Computational notebook: a two-helix minibinder against the ribosomal silencing factor RsfS

Target, bacterial ribosomal silencing factor RsfS (possibly one domain of it): MVLERPSAALVATAARACREKKAEDLVALDVRGLTSLAEVFLLCSGGSARQVKAIADEVAQRMKAAGFRLLGAEGVREAVWVLLDYGDLVVHIFERETRAFYDLERLWGEAPRLALEGETPTAA
Binder, starting minibinder of 68 residues: SAEERMRERVERYAEEIVDEMERRLEENPDSPENRIVARARATILLLTLGGYYSPEVRERLLRFLRRR

Backbone model:
């Protein structure tokens, strides 16, 4: 039982949901110390508005099933940049071109990247 | 200082992005879809920039929300 971050359960649940809908370029940024808005930004991409919405819906469904409350959502109708706010975690779901343009990773370039369970198995 | 560097980074980032958002709207000023998208993006940027933005950047972002 090792808890590295208060947001770990939020991130694991959201990341699994993103992968279930084949989200691309899934990245978790540890933004503690860089902003007070959240502890983690989880970023991913979809290839179309339809896929972006499917990812957003799956994240919302899985997070609700796990007992995590959605505090706010933006951009779901347009599905080119969706924000789902869970407090300690903010999920950013982008259409590919929109992600490249806004490049939040450049803005938060000093944020450490968190290892995601599907990306880096923890069975060590 | 790390906070001074972050404010400088946010200001540069925000200026680049807001300039482009404004340019895209000027190219198609009567597009309802473009206005809706710009409004959503401005909202998201205000939420993600962590209060580091200058009063000028903040006002430019808020203008996207006050459309109409």
């Amino acid at each position: 039982m090792v808890l590295e971050r208060p947001s770990a359960a939020l991130v694991a649940t959201a990341a699994r949901a993103c992968r279930e809908k084949k989200a691309e370029d899934l990245v978790a940024l540890d933004v503690r110390g860089l902003t007070s808005l959240a502890e983690v930004f989880l970023l991913c991409s979809g290839g179309s508005a339809r896929q972006v919405k499917a990812i957003a819906d799956e994240v919302a469904q899985r997070m609700k099933a796990a007992g995590f409350r959605l505090l706010g959502a933006e951009g779901v109708r347009e599905a080119v940049w969706v924000l789902l706010d869970y407090g300690d975690l903010v999920v950013h779901i982008f259409e590919r071109e929109t992600r490249a343009f806004y490049d939040l990773e450049r803005l938060w370039g000093e944020a450490p990247r968190l290892a995601l369970e599907g990306e880096t198995p923890t069975a060590a | 200082s790390a906070e001074e560097r972050m404010r400088e980074r946010v200001e540069r980032y925000a200026e680049e992005i807001v300039d482009e958002m404004e340019r895209r709207l000027e190219e198609n000023p009567d597009s309802p879809e473009n206005r809706i998208v710009a409004r959503a993006r401005a909202t998201i940027l205000l939420l993600t920039l962590g209060g580091y933005y200058s009063p000028e950047v903040r006002e430019r972002l808020l203008r996207f929300l006050r459309r109409r």

RsfS slows translation by keeping the two ribosomal subunits apart. The site studied here combined several kinds of surface. Target helices supplied Phe101, Tyr102, Leu104, Arg106 and Leu107; strands supplied Glu74, Trp81, Leu83 and His92; and loops supplied Leu34, Thr35, Ser36, Leu37, Gly75, Arg77, Glu78, Val80, Asp103, Trp108 and Glu110. It was therefore greasy and aromatic in places, with charges of both signs around it. Whether each replacement raised, lowered or preserved binding was judged by computation, and the structures were modelled too; nothing was measured. The starting binder could not be placed on the target with confidence. Each mutant below was built on the best design so far and compared with it.

1. Applied to this binder, p.Arg9His together with p.Ile44Val was predicted to be detrimental to binding the target. Residue 9 lay on the binder's first helix and residue 44 on its second. The first replacement exchanged a long, positively charged side chain for a smaller ring, and the second shortened a greasy one. Neither the parent nor the mutant had a trustworthy placement, so contacts could not explain the result. The start remained the best design so far.

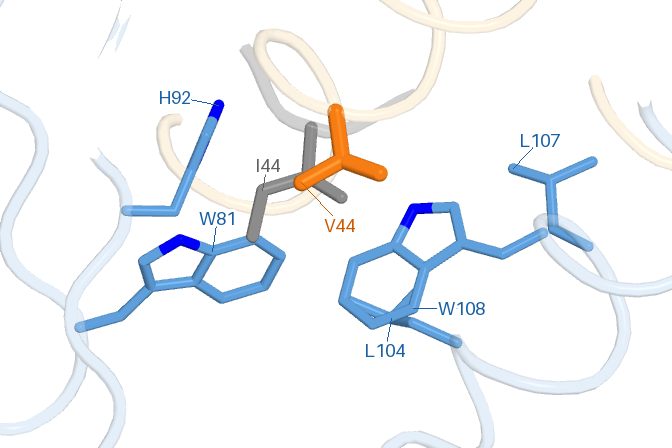
Close-up of p.Ile44Val, with the old side chain gray, the new one orange, and target residues Trp81, His92, Leu104, Leu107 and Trp108 blue. Dashes in these pictures mark polar contacts in a single prediction; the discussion ignores those that don't recur across predictions.

2. Versus the best design so far, the mutant with p.Leu49Tyr and p.Gly50His was predicted to bind worse. Both positions sat late in the second helix. Tyrosine brought an aromatic ring and a hydroxyl in place of a purely greasy side chain, while histidine added bulk where glycine had none. With no dependable placement before or after, the cause stayed open, and the two replacements could not be separated. The start was kept.

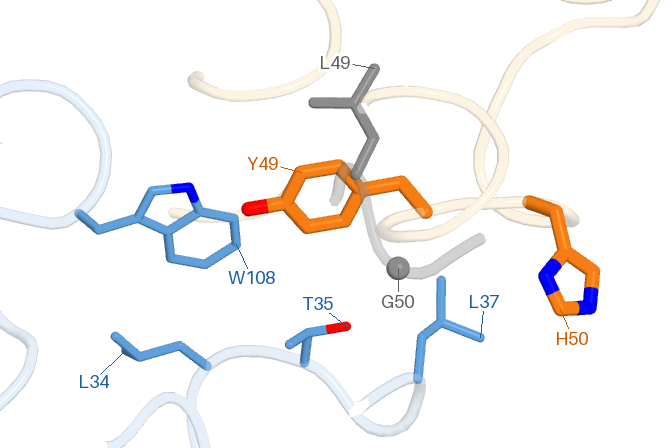
Close-up of p.Leu49Tyr and p.Gly50His, with target residues Leu34, Thr35, Leu37 and Trp108.

3. As for the mutant combining p.Arg24Leu, p.Ala40Leu and p.Leu49Thr, it was predicted to bind the target worse. The first replacement removed a positive charge from helix 1. On helix 2, the second enlarged a small side chain and the third made a greasy position smaller and more polar. Again neither model gave a reliable placement, so no contact could be blamed, nor any one of the three replacements. The start was still the best design so far.

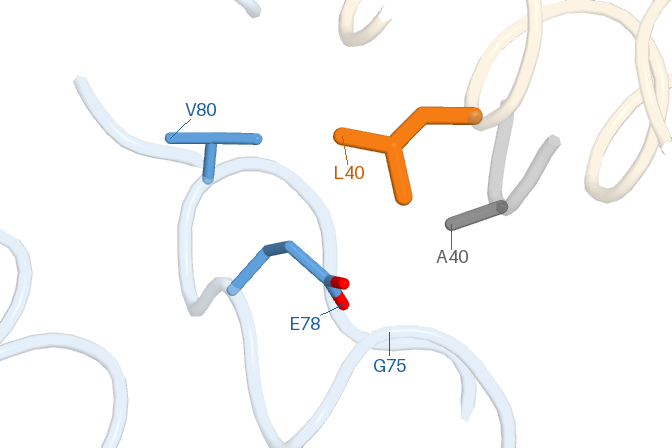
Close-up of p.Ala40Leu, with target residues Gly75, Glu78 and Val80.

4. Applied to this binder, p.Tyr52Phe was predicted to be beneficial for binding the target. This single replacement near the end of helix 2 removed only a hydroxyl group and kept the aromatic ring. The parent had no confident placement; the mutant did, and its Phe52 rested against the target's Thr35. The less polar ring may have suited a contact made by packing, although the missing earlier placement prevented a direct comparison. Phe52 was carried forward.

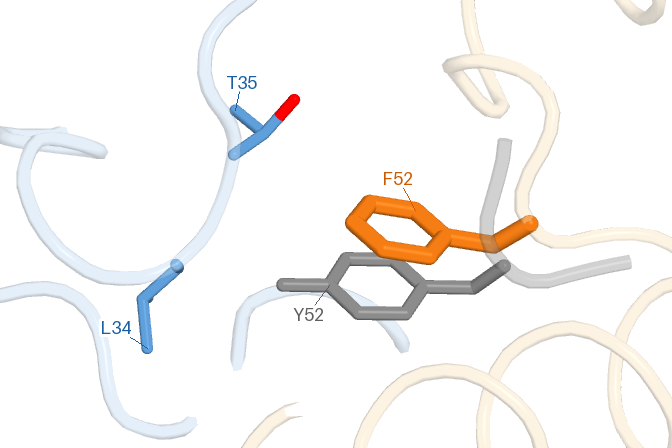
Close-up of p.Tyr52Phe, with target residues Leu34 and Thr35.

5. Versus the best design so far, the mutant with p.Glu16Gln and p.Ile44Trp was predicted to bind far worse. In the parent, Glu16 on helix 1 formed a salt bridge with the target's Arg106, and Ile44 on helix 2 nestled against Glu74, Trp81 and Leu83. Glutamine has no charge to offer Arg106, and tryptophan is much bulkier than isoleucine. Either change might have hurt, but they were made together, and the mutant lost its confident placement. The Phe52 design was kept.

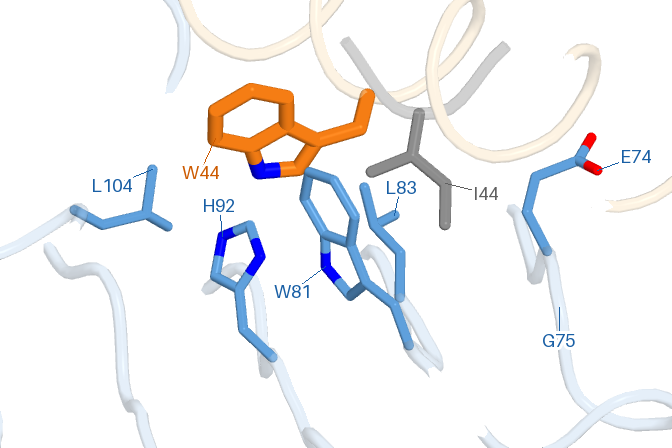
Close-up of p.Ile44Trp, with target residues Glu74, Gly75, Trp81, Leu83, His92 and Leu104.

6. As for the p.Glu15Arg mutant, it was predicted to bind the target worse. The replacement reversed the charge at a helix 1 position where Glu15 had made no lasting contact with the target. The mutant could not be placed with confidence, so no new partner for Arg15 could be named. The contacts did not explain the loss. The Phe52 design remained the best so far.

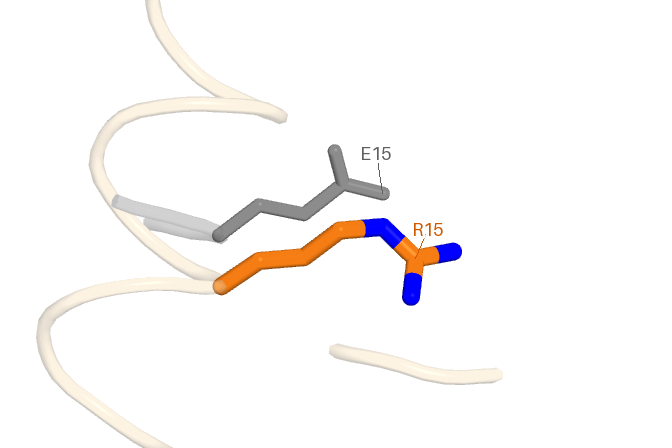
Close-up of p.Glu15Arg, with no target residue close enough to be drawn.

7. Applied to this binder, p.Val10Ala with p.Ile44Leu was predicted to be detrimental to binding the target. Val10, on helix 1, had only grazed the target's Leu107, whereas Ile44 was set against Glu74, Trp81 and Leu83. Alanine trimmed the first side chain; leucine kept the size and greasiness of the second but changed its branching. The mutant had no confident placement, and the earlier contacts did not show which replacement mattered. The Phe52 design was retained.

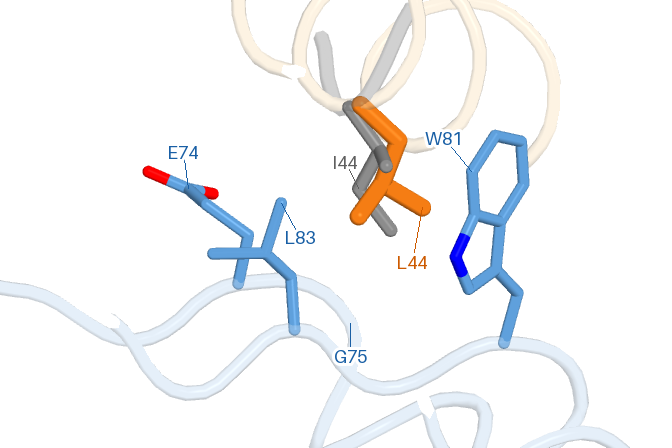
Close-up of p.Ile44Leu, with target residues Glu74, Gly75, Trp81 and Leu83.

8. Versus the best design so far, the mutant with p.Met21His, p.Arg41Ile and p.Gly51Glu was predicted to bind far better. On helix 1, Met21 had made slight contact with Tyr102, while His21 formed a hydrogen bond to it. On helix 2, Arg41 had hydrogen-bonded to Thr98 and packed on Tyr102; Ile41 gave up the bond but covered both Trp81 and Tyr102. Gly51 had touched nothing consistently, whereas Glu51 hydrogen-bonded to Thr35 and Ser36, including the backbone of Ser36. Elsewhere, Arg9 gained a salt bridge with the target's Glu110. The added polar and greasy contacts probably helped as a set, with no single replacement isolated. His21, Ile41 and Glu51 joined Phe52 in the best design so far.

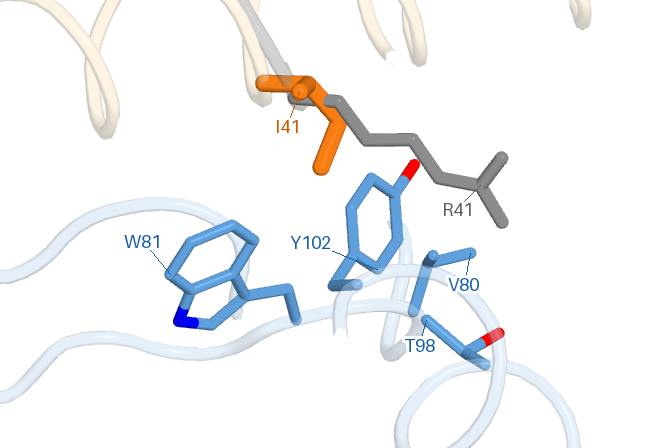
Close-up of p.Arg41Ile, with target residues Val80, Trp81, Thr98 and Tyr102.

9. As for the p.Leu47Ile mutant, it was predicted to bind the target about the same. Leu47 on helix 2 lay against the target's Glu74, and Ile47 did likewise. The two side chains are alike in size and greasiness, which probably accounts for the small effect. The salt bridge between Glu16 and the target's Arg106 disappeared from the model, while Glu51 gained packing on Thr35. Leu47 was kept.

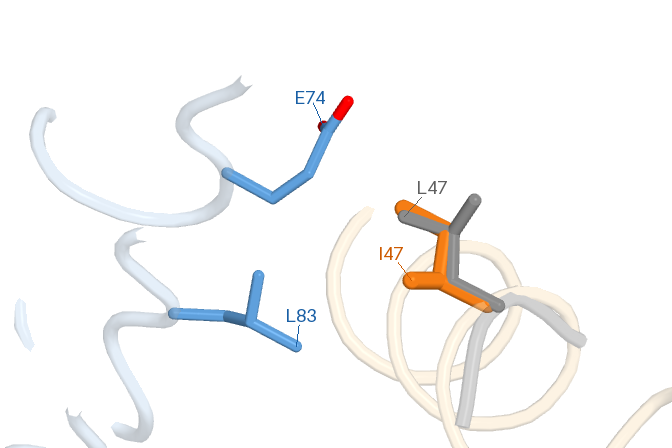
Close-up of p.Leu47Ile, with target residues Glu74 and Leu83.

10. Applied to this binder, p.Tyr13Arg was predicted to be detrimental to binding the target. Tyr13, on helix 1, had hydrogen-bonded to the backbone of Tyr102 and packed on Tyr102 and Leu107. Arg13 instead hydrogen-bonded to the backbone of Arg106 and kept only the packing on Leu107. Losing the aromatic side chain beside Tyr102 was a likely reason, even though several neighbouring binder residues picked up new contacts. Tyr13 stayed in the best design so far.

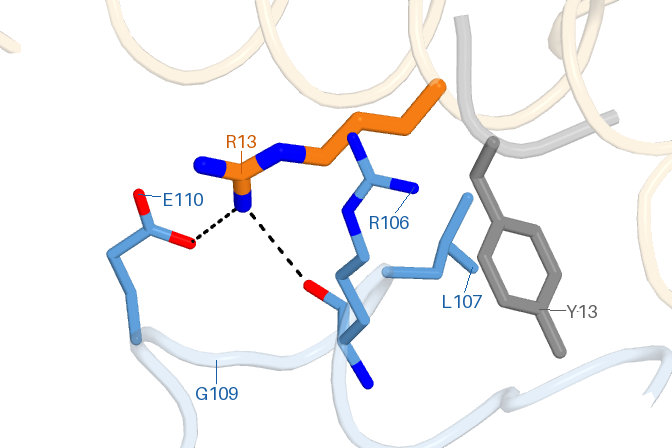
Close-up of p.Tyr13Arg, with target residues Arg106, Leu107, Gly109 and Glu110.

11. Versus the best design so far, the mutant with p.Ile44Lys and p.Leu45Trp was predicted to bind far worse. Ile44 had packed on the target's Glu74, Trp81 and Leu83, and its helix 2 neighbour Leu45 on Trp81. Lysine put a charge where a greasy side chain had been, and tryptophan added considerable bulk next door. The charge may have fitted poorly beside Trp81 and Leu83, but the mutant had no confident placement and the effects could not be split. Ile44 and Leu45 were kept.

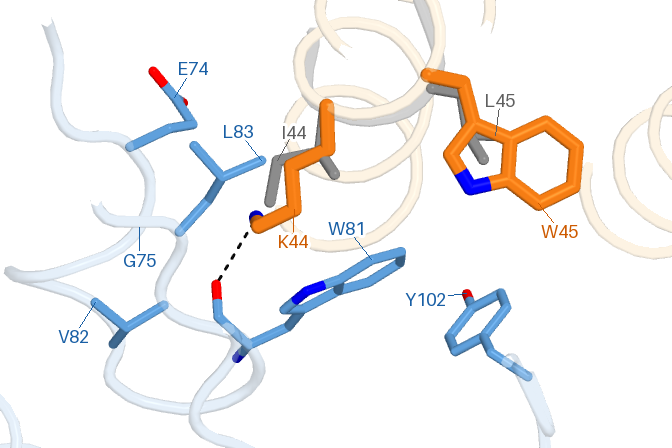
Close-up of p.Ile44Lys and p.Leu45Trp, with target residues Glu74, Gly75, Trp81, Val82, Leu83 and Tyr102.

12. As for the mutant with p.His21Tyr and p.Glu51Asp, it was predicted to bind the target far worse. Tyr21 preserved the hydrogen bond to the target's Tyr102 and added packing on it. Asp51 kept a hydrogen bond to Ser36 but lost those to Thr35 and to the Ser36 backbone. Salt bridges from Arg9 to Glu110 and from Glu16 to Arg106 also vanished. Aspartate's shorter reach may have contributed, though the paired change left this unproven. His21 and Glu51 were retained.

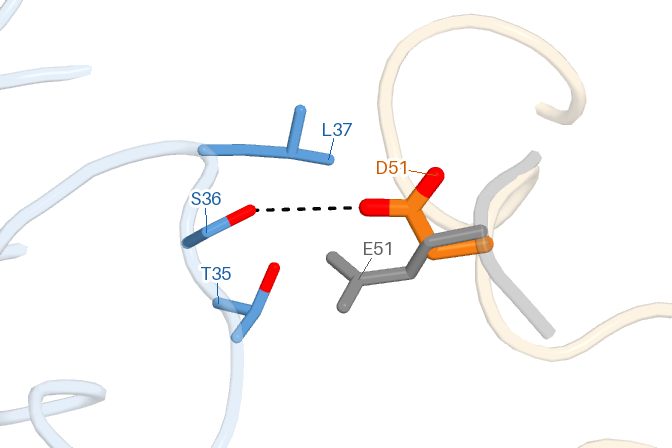
Close-up of p.Glu51Asp, with target residues Thr35, Ser36 and Leu37.

13. Applied to this binder, p.Glu51Leu alone was predicted to be strongly detrimental to binding the target. Glu51 had held Thr35 and Ser36 through hydrogen bonds, one of them to the Ser36 backbone. Leu51 made no lasting contact with the target. A leucine side chain cannot form hydrogen bonds, which probably explains much of the loss. Farther along helix 2, Val37 also lost its packing on Val80, and Ala40 its packing on Glu78. Glu51 remained in the best design so far.

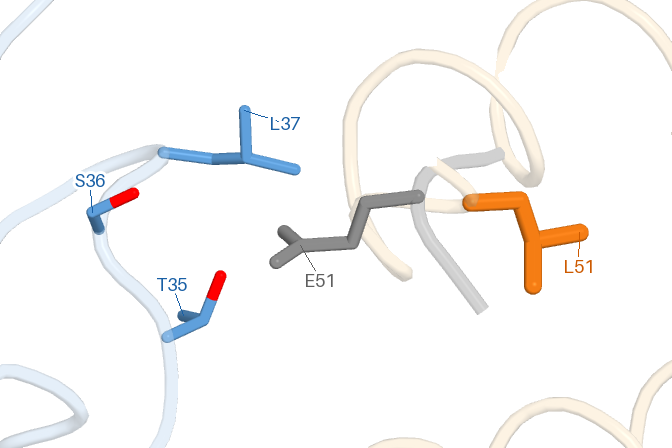
Close-up of p.Glu51Leu, with target residues Thr35, Ser36 and Leu37.

14. Versus the best design so far, the p.Glu26Arg mutant was predicted to bind equally well. Residue 26 was near the end of helix 1, and neither the original glutamate nor the new arginine made a steady contact with the target. Reversing the charge there apparently mattered little because the side chain was not part of the interface. Glu26 was kept.

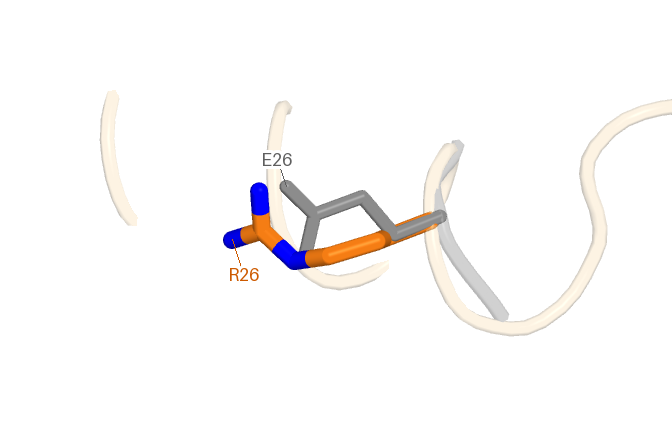
Close-up of p.Glu26Arg, with no target residue close enough to be drawn.

15. As for the mutant with p.Glu20Leu and p.Val37Asp, it was predicted to bind the target far worse. On helix 1, both Glu20 and Leu20 packed on the target's Phe101. On helix 2, Val37 had packed on Glu78 and Val80, but Asp37 lost that packing and placed a negative charge near Glu78. Repulsion between like charges was a plausible cause, though the double change did not prove it. Glu20 and Val37 were kept.

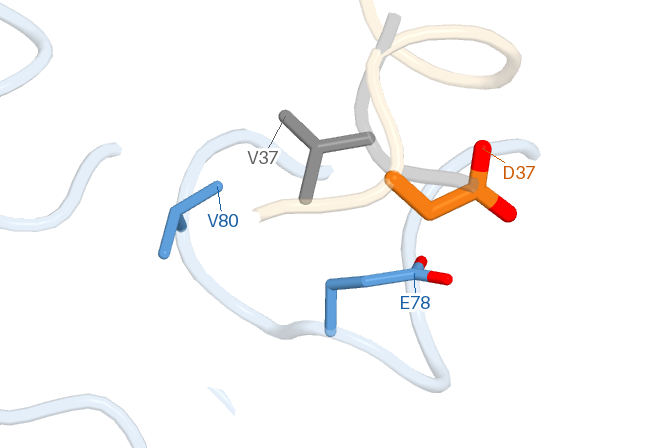
Close-up of p.Val37Asp, with target residues Glu78 and Val80.

16. Applied to this binder, p.Phe52Trp was predicted to be detrimental to binding the target. In the current model Phe52 packed on the target's Trp108. Trp52 dropped that contact and hydrogen-bonded to the backbone of Leu34 instead. Nearby, Leu49 lost its packing on Leu107 and Trp108. The larger ring system may have been too big for the space phenylalanine had filled. Phe52 was retained.

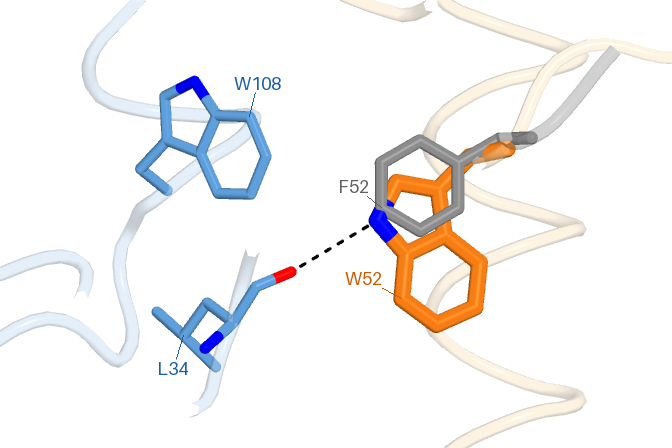
Close-up of p.Phe52Trp, with target residues Leu34 and Trp108.

17. Versus the best design so far, the mutant with p.Val18Ala and p.Ile36Asp was predicted to bind better. Residue 18, on helix 1, made no lasting contact with the target in either form. At the start of helix 2, Ile36 had packed on Glu78. Asp36 kept that packing and gained a salt bridge with Arg77, although it also brought a like charge close to Glu78. The attraction to Arg77 may have outweighed that repulsion, but the replacements were not tested apart. Ala18 and Asp36 joined His21, Ile41, Glu51 and Phe52 in the best design so far.

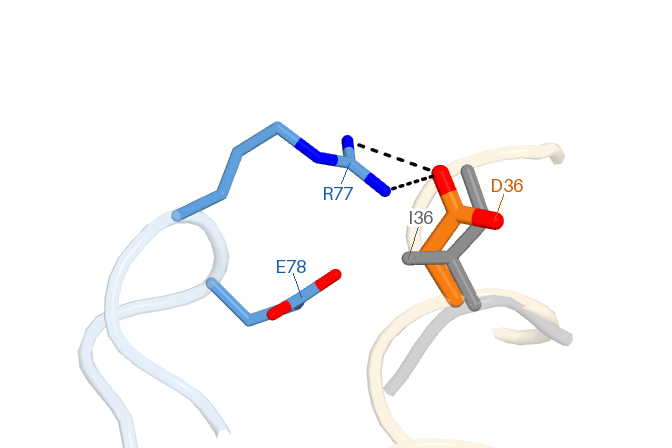
Close-up of p.Ile36Asp, with target residues Arg77 and Glu78.

18. As for the mutant with p.Arg9Phe, p.Val37Asn and p.Ile41Leu, it was predicted to bind the target far worse. Phe9 packed on the target's Arg106 and Leu107 but gave up Arg9's salt bridge with Glu110. Asn37 kept the contact with Glu78 and lost the one with Val80. Leu41 still covered Trp81 and Tyr102 and added Val80. The lost charge pair may have mattered, but three simultaneous replacements left the blame undivided. The parent was kept.

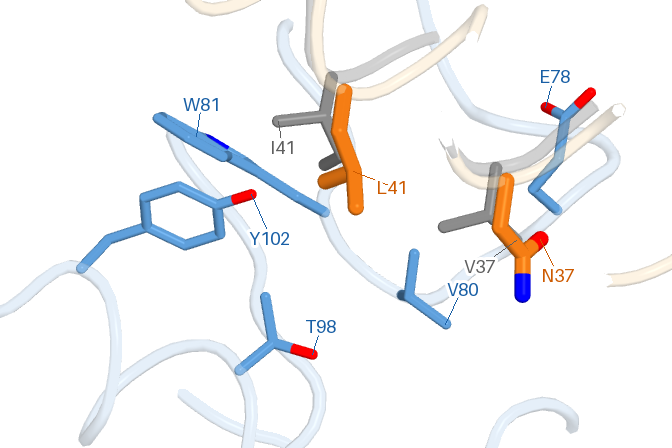
Close-up of p.Ile41Leu and p.Val37Asn, with target residues Glu78, Val80, Trp81, Thr98 and Tyr102.

The best design overall was the mutant from paragraph 17, predicted to bind far better than the start and placed with confidence. It carried p.Val18Ala, p.Met21His, p.Ile36Asp, p.Arg41Ile, p.Gly51Glu and p.Tyr52Phe.

Final binder: SAEERMRERVERYAEEIADEHERRLEENPDSPENRDVARAIATILLLTLGEFYSPEVRERLLRFLRRR

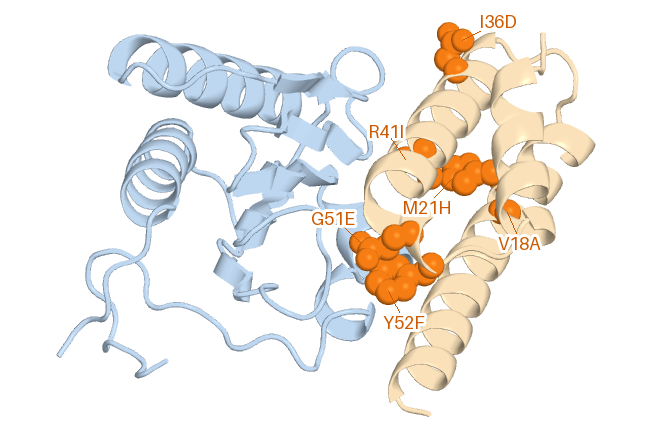
The whole final complex, with the target pale blue, the binder pale orange, and the side chains that differ from the start shown as orange spheres.

What this target wanted, according to the predictions, was a greasy stripe on helix 2 framed by well-matched polar groups. Ile44 sat at its centre against Glu74, Trp81 and Leu83. Valine, leucine, tryptophan and lysine there all accompanied losses, but always alongside another change, so keeping isoleucine is favored rather than proven. Leu45 and Ile41 covered Trp81, and Ile41 also reached Tyr102. Position 47 tolerated either leucine or isoleucine.

At the far end of helix 2, the predictions favored phenylalanine at position 52, over both tyrosine and tryptophan in single replacements, and glutamate at 51, where leucine alone was far worse. Aspartate at 51 also accompanied a large loss, but in a pair. Near the start of that helix, Val37 suited Glu78 and Val80, while Asp36 could pair with Arg77. A negative charge was therefore acceptable at 36, yet it accompanied a large loss at 37.

On helix 1, an aromatic Tyr13 was favored over arginine beside Tyr102 and Leu107. Arg9 opposite Glu110 and His21 beside Tyr102 were reasonable to keep, with less certainty because their replacements were tested only in combinations. Position 26, away from the target, accepted either charge, but position 15 did not, for reasons the contacts left unclear. The predictions advise against charge in the greasy centre, oversized rings at position 52, and the loss of hydrogen bonding at position 51.